# Antibody Mutations Against a PhoU Domain-Containing Protein

The target was a PhoU domain-containing protein from Hyphomicrobiales.

Target sequence (residues cited without a prefix): MNSAIIDQAITACFTEIHSRLSEAARIAKAAEACALAGSVAEGISVSMDIEQLIYEAGRLHDATSLLKRLSRD

Starting antibody Fv (heavy chain H: and light chain L:, each numbered sequentially): VH: EVQLVESGGDLVKPGGSLKLSCAASGFTSSTDEESWVRQTPDKRLEWVATIRGSGGRAYYPDTVKGRFTISRDNAKNTLYLQMSSLKSEDTAMYYCTRYVRIRGGDFEERRYWGQGTSVTVSS VL: NIMMTQSPSSLAVSAGEKVTMNCKSSQSLDLLLLLLFDLAWYQQKPGQSPKLLIYWASIRASGVPDRFTGSGSGTDFTLTISSVQTEDLAVYYCHQHYNYKSYTFGGGTKLEIK

Co-folded model of the target and the binder:
Amino acid sequence: MNSAIIDQAITACFTEIHSRLSEAARIAKAAEACALAGSVAEGISVSMDIEQLIYEAGRLHDATSLLKRLSRD
Amino acid sequence: EVQLVESGGDLVKPGGSLKLSCAASGFTSSTDEESWVRQTPDKRLEWVATIRGSGGRAYYPDTVKGRFTISRDNAKNTLYLQMSSLKSEDTAMYYCTRYVRIRGGDFEERRYWGQGTSVTVSS
Amino acid sequence: NIMMTQSPSSLAVSAGEKVTMNCKSSQSLDLLLLLLFDLAWYQQKPGQSPKLLIYWASIRASGVPDRFTGSGSGTDFTLTISSVQTEDLAVYYCHQHYNYKSYTFGGGTKLEIK
Repeated sequence: MNSAIIDQAITACFTEIHSRLSEAARIAKAAEACALAGSVAEGISVSMDIEQLIYEAGRLHDATSLLKRLSRD
Repeated sequence: EVQLVESGGDLVKPGGSLKLSCAASGFTSSTDEESWVRQTPDKRLEWVATIRGSGGRAYYPDTVKGRFTISRDNAKNTLYLQMSSLKSEDTAMYYCTRYVRIRGGDFEERRYWGQGTSVTVSS
Repeated sequence: NIMMTQSPSSLAVSAGEKVTMNCKSSQSLDLLLLLLFDLAWYQQKPGQSPKLLIYWASIRASGVPDRFTGSGSGTDFTLTISSVQTEDLAVYYCHQHYNYKSYTFGGGTKLEIK
């Protein structure tokens, strides 16, 4: 596979990692607002989507390592 | 040589309990994910528990949630599955698995499986 | 929960023939727009535990022969064996690793060699 194309894919992974983490941060802020307004239970409920976003960011990071290996092949 | 060896499978009555063990050897790096996967008599594979991360966060499907508990003893390098309130639907071959990132050369992802331990839940 | 549907449930071919089997997910496994899909294929030979064959939909695991090719995107994935060998007799499972709470497997495709 072309090294320049692989570098572009790795760069796109970083963009998508940043996107997931930014969304997780927005959800965390919404959960905080719920808790500060006196509803910790609503905060917990709102925060449940954070876990999938963190997981996806981790999988995208794994993909950068794999793509870097493939650039040497 | 990396190896996963399950044990503790048995014949039990409905409502009974069992604790499965999975002894790991030959692994040189930390494992990001460990799971129990069962294979029912009709050969379907079903995920039943996952423990992930250094803090040991556990995840379960609704079919076993509240009845099964996954845990890990890092000193013994052993993974456990505590099963309670067993039902006939829990009859299966139980495999442990490890997901590993290999970084000592070219990057690889691997998933290792044990040989399985048999659990039969029957009157 | 992401449902995984495999087809056909079984097939039989002669050694040397090309085999294609399909896997469909109930929702997209796309992590990076049309490029990265968190889909794996496993091979289980008689009397053995499952073995990882393909990950990220198209990447062969270490030691897997070139005759095994994974492809597809979104919700539709394919495992192809370009020239079947007798040792390829197995059940093949697709598996999604996308949803952190609920990993799921397809029902399997049994490959028999005539």

All structures and binding effects described here were computational predictions, not experimental measurements.

## Round 1: L:I59V

The CDR-L2 mutation L:I59V ranked about level with the starting design, which remained the running best. L:Ile59 had packed against the target's Leu66, and valine did the same. The shorter branched side chain was apparently enough for this hydrophobic contact.

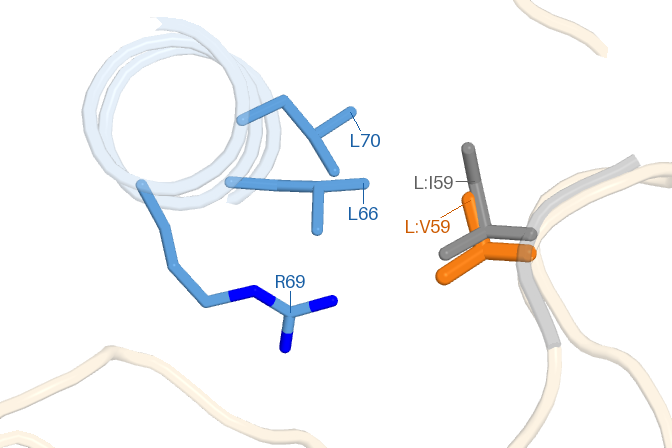
L:I59V is shown near Leu66, Arg69 and Leu70, with the old side chain gray, the new one orange and target residues blue. Throughout, dashed lines are the polar contacts of just the one model drawn; the text follows the consensus of the predictions, so the two can differ.

## Round 2: H:D106V and L:L32K

Pairing H:D106V in CDR-H3 with L:L32K in CDR-L1 had a neutral predicted effect, and neither was kept. H:Val106 still lay against Arg69 but lacked the aspartate's salt bridge to Arg72. L:Lys32 traded leucine's contact with Ala12 for one with Arg20, bringing positive charges together. Backbone hydrogen bonds from CDR-L3 to Gln52 also disappeared. The contacts did not explain why these losses were tolerated.

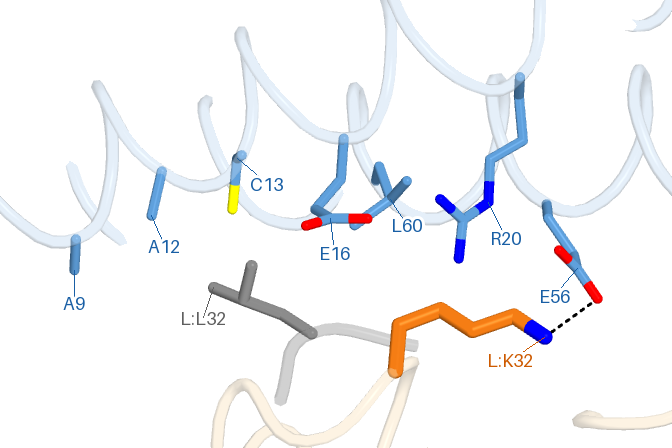
L:L32K is shown with target residues including Ala12, Glu16 and Arg20.

## Round 3: H:E108D and L:L35W

H:E108D in CDR-H3 and L:L35W in CDR-L1 together scored close to the running best and were set aside. Either acid at H:108 only grazed Arg69. L:Leu35 had rested on Ala9, whereas the bulkier tryptophan found no stable partner, suggesting that this contact contributed little.

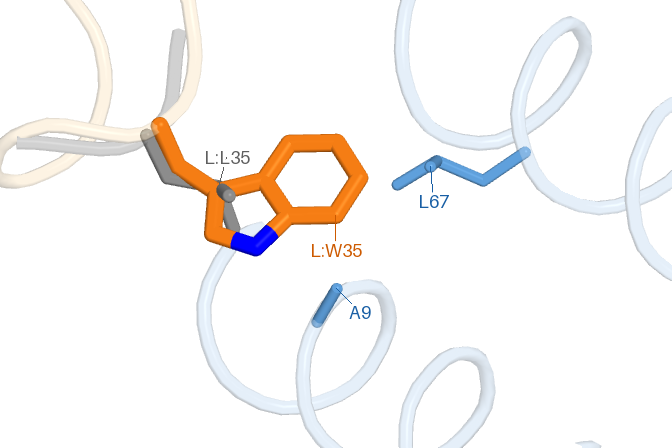
L:L35W is shown with Ala9 and Leu67.

## Round 4: H:D106S

The calculation was indifferent to H:D106S, so the starting design stood. Aspartate had packed against Arg69 and formed a salt bridge with Arg72, while the small, uncharged serine merely brushed both. Together with the earlier valine, this suggested that the salt bridge was dispensable, as solvent-exposed ion pairs often are.

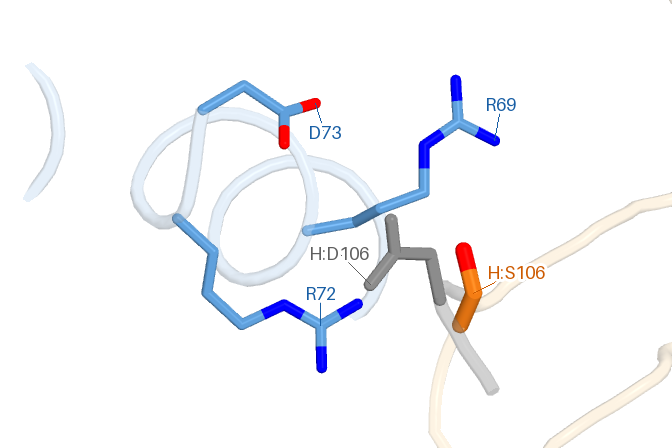
H:D106S is shown with Arg69, Arg72 and Asp73.

## Round 5: L:L32I and L:L35G

The CDR-L1 mutations L:L32I and L:L35G left the ranking essentially unchanged and were not adopted. L:Ile32 gave up the Ala12 contact and only skimmed Glu16, and L:Gly35 had no side chain to offer Ala9. L:Leu36 also slipped off Ala63, and the CDR-L3 backbone bonds to Gln52 lapsed. The patch around Ala9 and Ala12 again appeared undemanding.

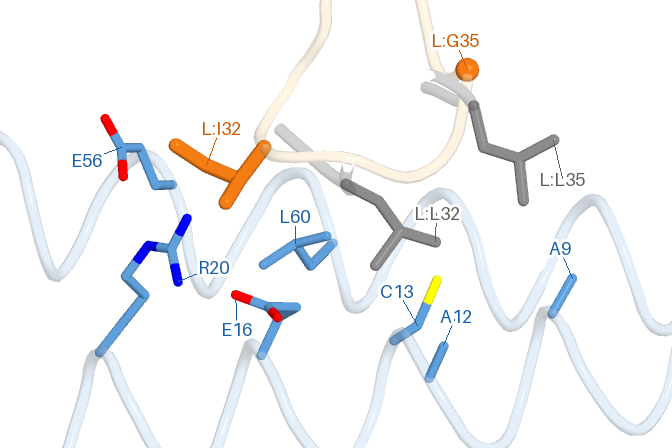
L:L32I and L:L35G are shown with target residues including Ala9, Ala12 and Glu16.

## Round 6: H:F107Y

H:F107Y in CDR-H3 was predicted to boost binding substantially, and it became the running best. H:Phe107 had packed on Ser65 and Leu66, with its backbone hydrogen-bonded to Arg69. Tyrosine preserved all of this and extended the packing to Asp62, while L:Leu32 gained contact with Cys13.

A hydroxyl-tipped ring plausibly suited a surface where a leucine bordered polar residues. No new hydrogen bond appeared, however, so better fit was the more direct reading.

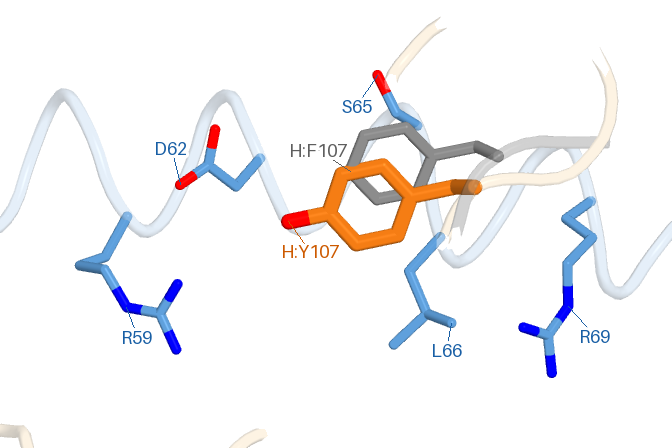
H:F107Y is shown with Arg59, Asp62, Ser65, Leu66 and Arg69.

## Round 7: H:Y59N and L:L36D

A design carrying H:Y59N in CDR-H2 and L:L36D in CDR-L1 ranked lower than the new running best and was dropped. H:Tyr59 had hydrogen-bonded to Glu51 in that model, and L:Leu36 had packed on Ala63. Neither replacement held a contact. Asparagine was probably too short to reach, and a carboxylate was a poor match for alanine's methyl group, but the cost could not be divided between them.

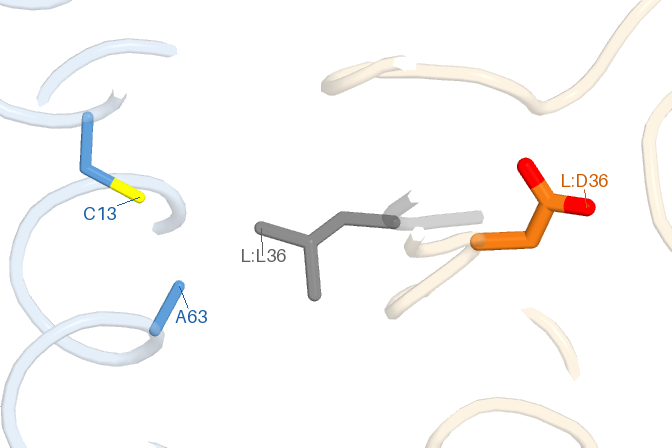
L:L36D is shown with Cys13 and Ala63.

## Round 8: H:R52E and H:E109I

The predicted effect of H:R52E in CDR-H2 with H:E109I in CDR-H3 was strongly negative, and both were rejected. H:Arg52 had lain against Tyr55, and H:Glu109 had formed a salt bridge with Arg59, despite sitting near the like-charged Asp62. Both new residues lost touch with the target, and a fresh salt bridge between L:Lys101 and Glu51 did not compensate. Losing the arginine–ring contact, the partner for Arg59, or both could have been responsible.

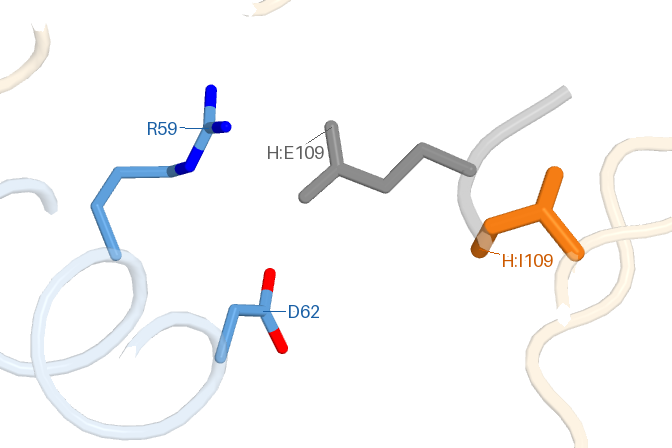
H:E109I is shown with Arg59 and Asp62.

## Round 9: L:L36N

On its own, L:L36N was disfavored by the calculation and was discarded. Asparagine failed to keep leucine's contact with Ala63, and H:Arg101 shifted its packing from Asp62 to Arg59, as it had in round 7. Since even an uncharged amide fared poorly, the position seemed to prefer a nonpolar side chain. The Ala63 contact had lapsed harmlessly in round 5, so polarity or the accompanying shift may have mattered more than that contact alone.

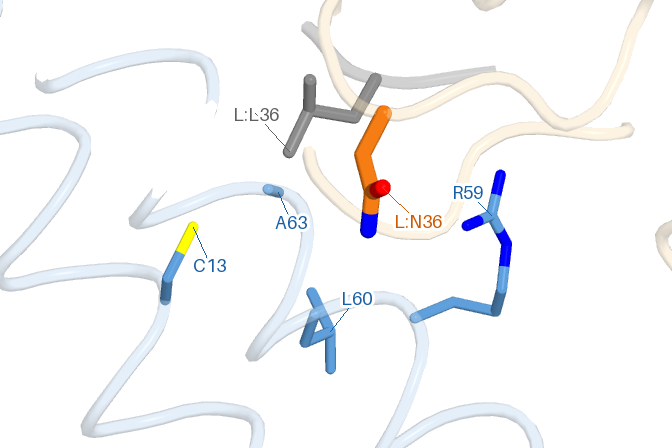
L:L36N is shown with Cys13, Arg59, Leu60 and Ala63.

## Round 10: H:Y59H and H:Y107Q

H:Y59H combined with H:Y107Q scored below the running best, which stayed in place. Histidine barely reached Glu51, where tyrosine had made a hydrogen bond. H:Gln107 lost the ring's packing on Asp62, Ser65 and Leu66 along with the backbone bond to Arg69, and H:Ile102 took up contact with Ser65 and Leu66 instead. The result was consistent with a need for an aromatic ring at H:107, although the change at H:59 may have contributed.

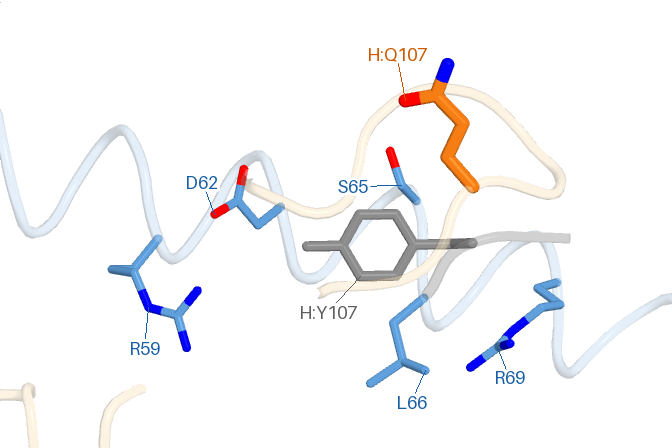
H:Y107Q is shown with Arg59, Asp62, Ser65, Leu66 and Arg69.

## Round 11: L:L31V and L:H97L

L:L31V in CDR-L1 and L:H97L in CDR-L3 were jointly predicted to diminish binding and were not retained. L:Leu31 had spanned Glu56 and Leu60 and made a backbone hydrogen bond to Arg20, but the shorter valine touched only Leu60. L:Leu97 kept the backbone bond to Tyr55 but could not supply histidine's side-chain bond. Nearby CDR-L3 hydrogen bonds to Gln52 and Glu56 vanished too, suggesting a general loosening of both loops.

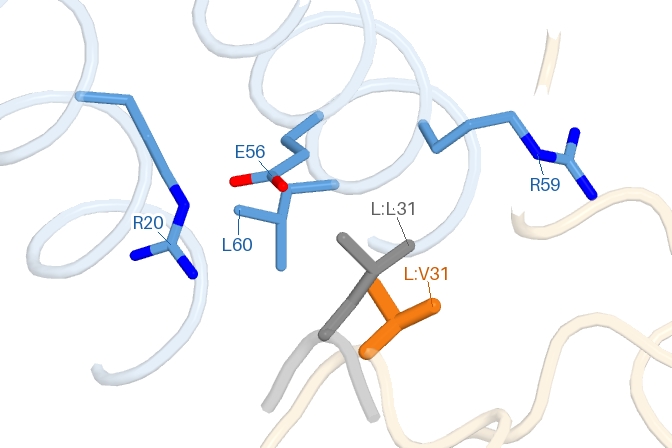
L:L31V is shown with Arg20, Glu56, Arg59 and Leu60.

## Round 12: H:R57Y and L:Y103I

With H:R57Y in CDR-H2 and L:Y103I in CDR-L3, the design ranked lower, leaving the running best unchanged. The salt bridge from H:Arg57 to Glu51 gave way to a glancing tyrosine contact. L:Ile103, lacking a hydroxyl, lost the hydrogen bond to Tyr55. Each mutation removed a polar partner from the same stretch of helix, and either might have explained the decline.

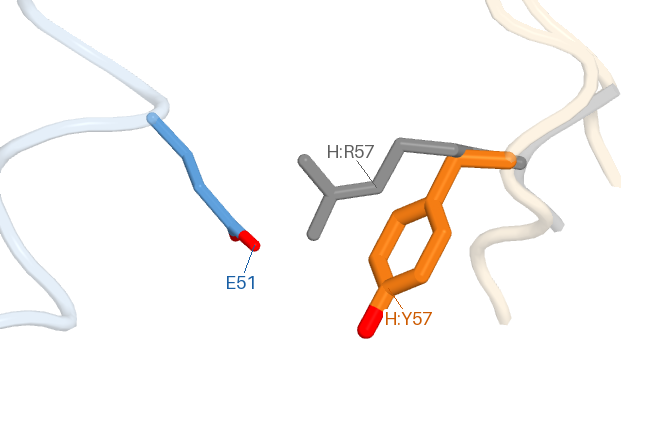
H:R57Y is shown with Glu51.

## Round 13: H:R101Y and L:L32R

The calculation disfavored the combination of H:R101Y in CDR-H3 and L:L32R in CDR-L1, and it went no further. H:Tyr101 still packed on Asp62 but could not replace arginine's salt bridge. L:Arg32 kept contact with Glu16, left Ala12 and Cys13, and approached the like-charged Arg20, which lost its bond to the L:Leu31 backbone. Because a lysine at L:32 had been tolerated earlier, the missing charge at H:101 was the likelier cause, though it was not isolated.

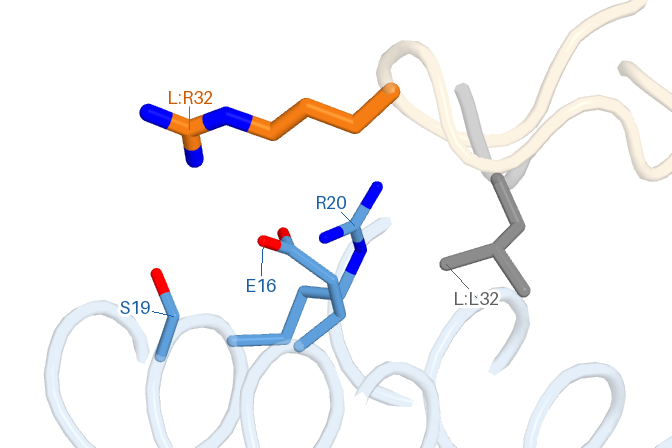
L:L32R is shown with Glu16, Ser19 and Arg20, with the old binder laid onto the new pose.

## Round 14: H:G105D and L:L33P

H:G105D in CDR-H3 together with L:L33P in CDR-L1 scored above the running best, and both were carried forward. H:Gly105 had made a backbone hydrogen bond to Arg72, whereas aspartate only grazed Arg69 and Arg72. Neither leucine nor proline at L:33 engaged the target steadily, and L:Leu32 lost its contact with Cys13.

The contacts did not account for the gain. Longer-range attraction to the arginines or stiffening of CDR-L1 by proline were possible explanations.

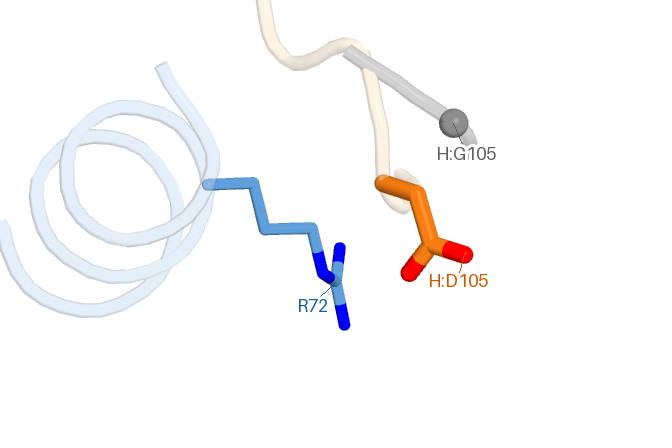
H:G105D is shown with Arg72.

## Round 15: H:R101K and L:Y98F

The predicted effect of H:R101K with the CDR-L3 mutation L:Y98F was positive, and this design became the running best. Lysine preserved arginine's packing and salt bridge with Asp62, though it lay near Arg59. L:Phe98 kept the packing on Glu56 and the backbone bond to Gln52 while shedding tyrosine's hydrogen bond to Glu56. L:His97 also lost its side-chain bond to Tyr55.

Those hydrogen bonds thus seemed expendable. No added contact explained the improvement, and neither mutation could be credited alone.

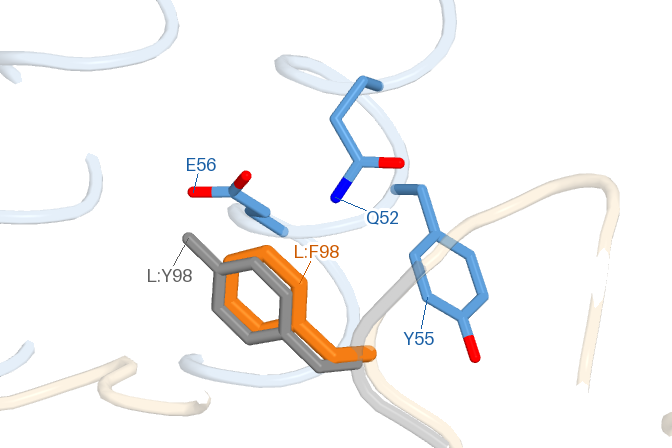
L:Y98F is shown with Gln52, Tyr55 and Glu56.

## Round 16: H:Y99E

H:Y99E in CDR-H3 scored on a par with the running best and was not kept. H:Tyr99, hydrogen-bonded to Arg59 in the starting design, by now barely touched it. Glutamate made no lasting contact despite its complementary charge. A salt bridge from H:Arg103 to Asp62 and the restored L:His97 bond to Tyr55 brought no net predicted benefit.

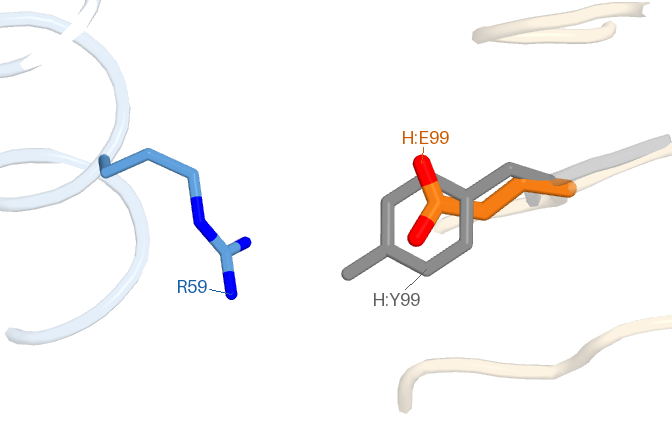
H:Y99E is shown with Arg59.

## Round 17: L:D38E

The CDR-L1 mutation L:D38E ranked neither higher nor lower, so aspartate was retained. The longer glutamate maintained the salt bridge to Arg59 and added packing against it, while H:Arg52 lost contact with Tyr55. Either acid appeared able to serve here.

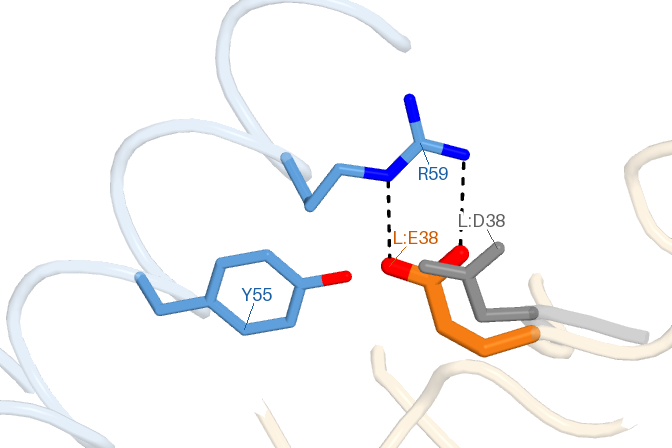
L:D38E is shown with Tyr55 and Arg59.

## The Final Design and the Target's Preferences

The best design overall came from round 15 and carried H:R101K, H:G105D, H:F107Y, L:L33P and L:Y98F. It ranked far higher than the starting design, and its interface was predicted with moderate confidence.

Final sequences: VH: EVQLVESGGDLVKPGGSLKLSCAASGFTSSTDEESWVRQTPDKRLEWVATIRGSGGRAYYPDTVKGRFTISRDNAKNTLYLQMSSLKSEDTAMYYCTRYVKIRGDDYEERRYWGQGTSVTVSS VL: NIMMTQSPSSLAVSAGEKVTMNCKSSQSLDLLPLLLFDLAWYQQKPGQSPKLLIYWASIRASGVPDRFTGSGSGTDFTLTISSVQTEDLAVYYCHQHFNYKSYTFGGGTKLEIK

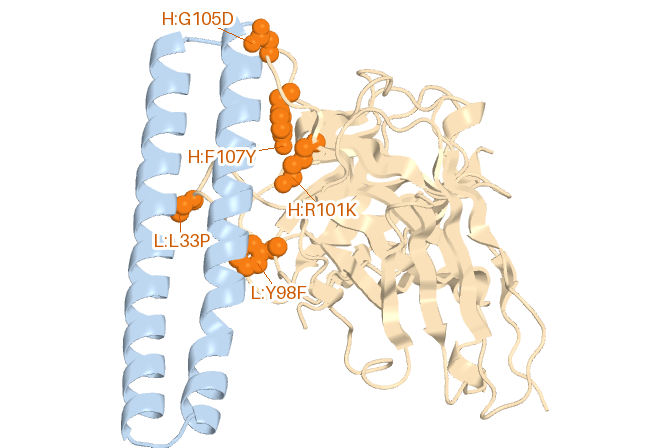
The final complex is shown with the target pale blue, the binder pale orange and the side chains that differ from the start as orange spheres.

The predictions favored a binder that covered the helical face from Glu51 to Arg72. The clearest preference was for tyrosine at H:107, lying across Asp62, Ser65 and Leu66. Leucine was favored over polar residues at L:36 beside Ala63. L:Leu31 on Leu60, L:Phe98 on Glu56, and the unmutated L:Trp56 and L:Tyr100 supplied further packing.

The favored designs also matched the central charges, with lysine or arginine at H:101 for Asp62, H:Arg57 for Glu51, and acids at H:109 and L:38 for Arg59. H:Arg52 lay against Tyr55. Most of this evidence came from paired mutations, so it supported the pattern more firmly than any one residue. H:106, L:32, L:35 and L:59 were more permissive, and H:Asp105 and L:Pro33 were favored together for unclear reasons.

The calculations argued against a polar side chain at L:36 and against combinations that removed the H:107 ring, shortened L:Leu31, or stripped away the partners of Glu51, Tyr55, Arg59 and Asp62.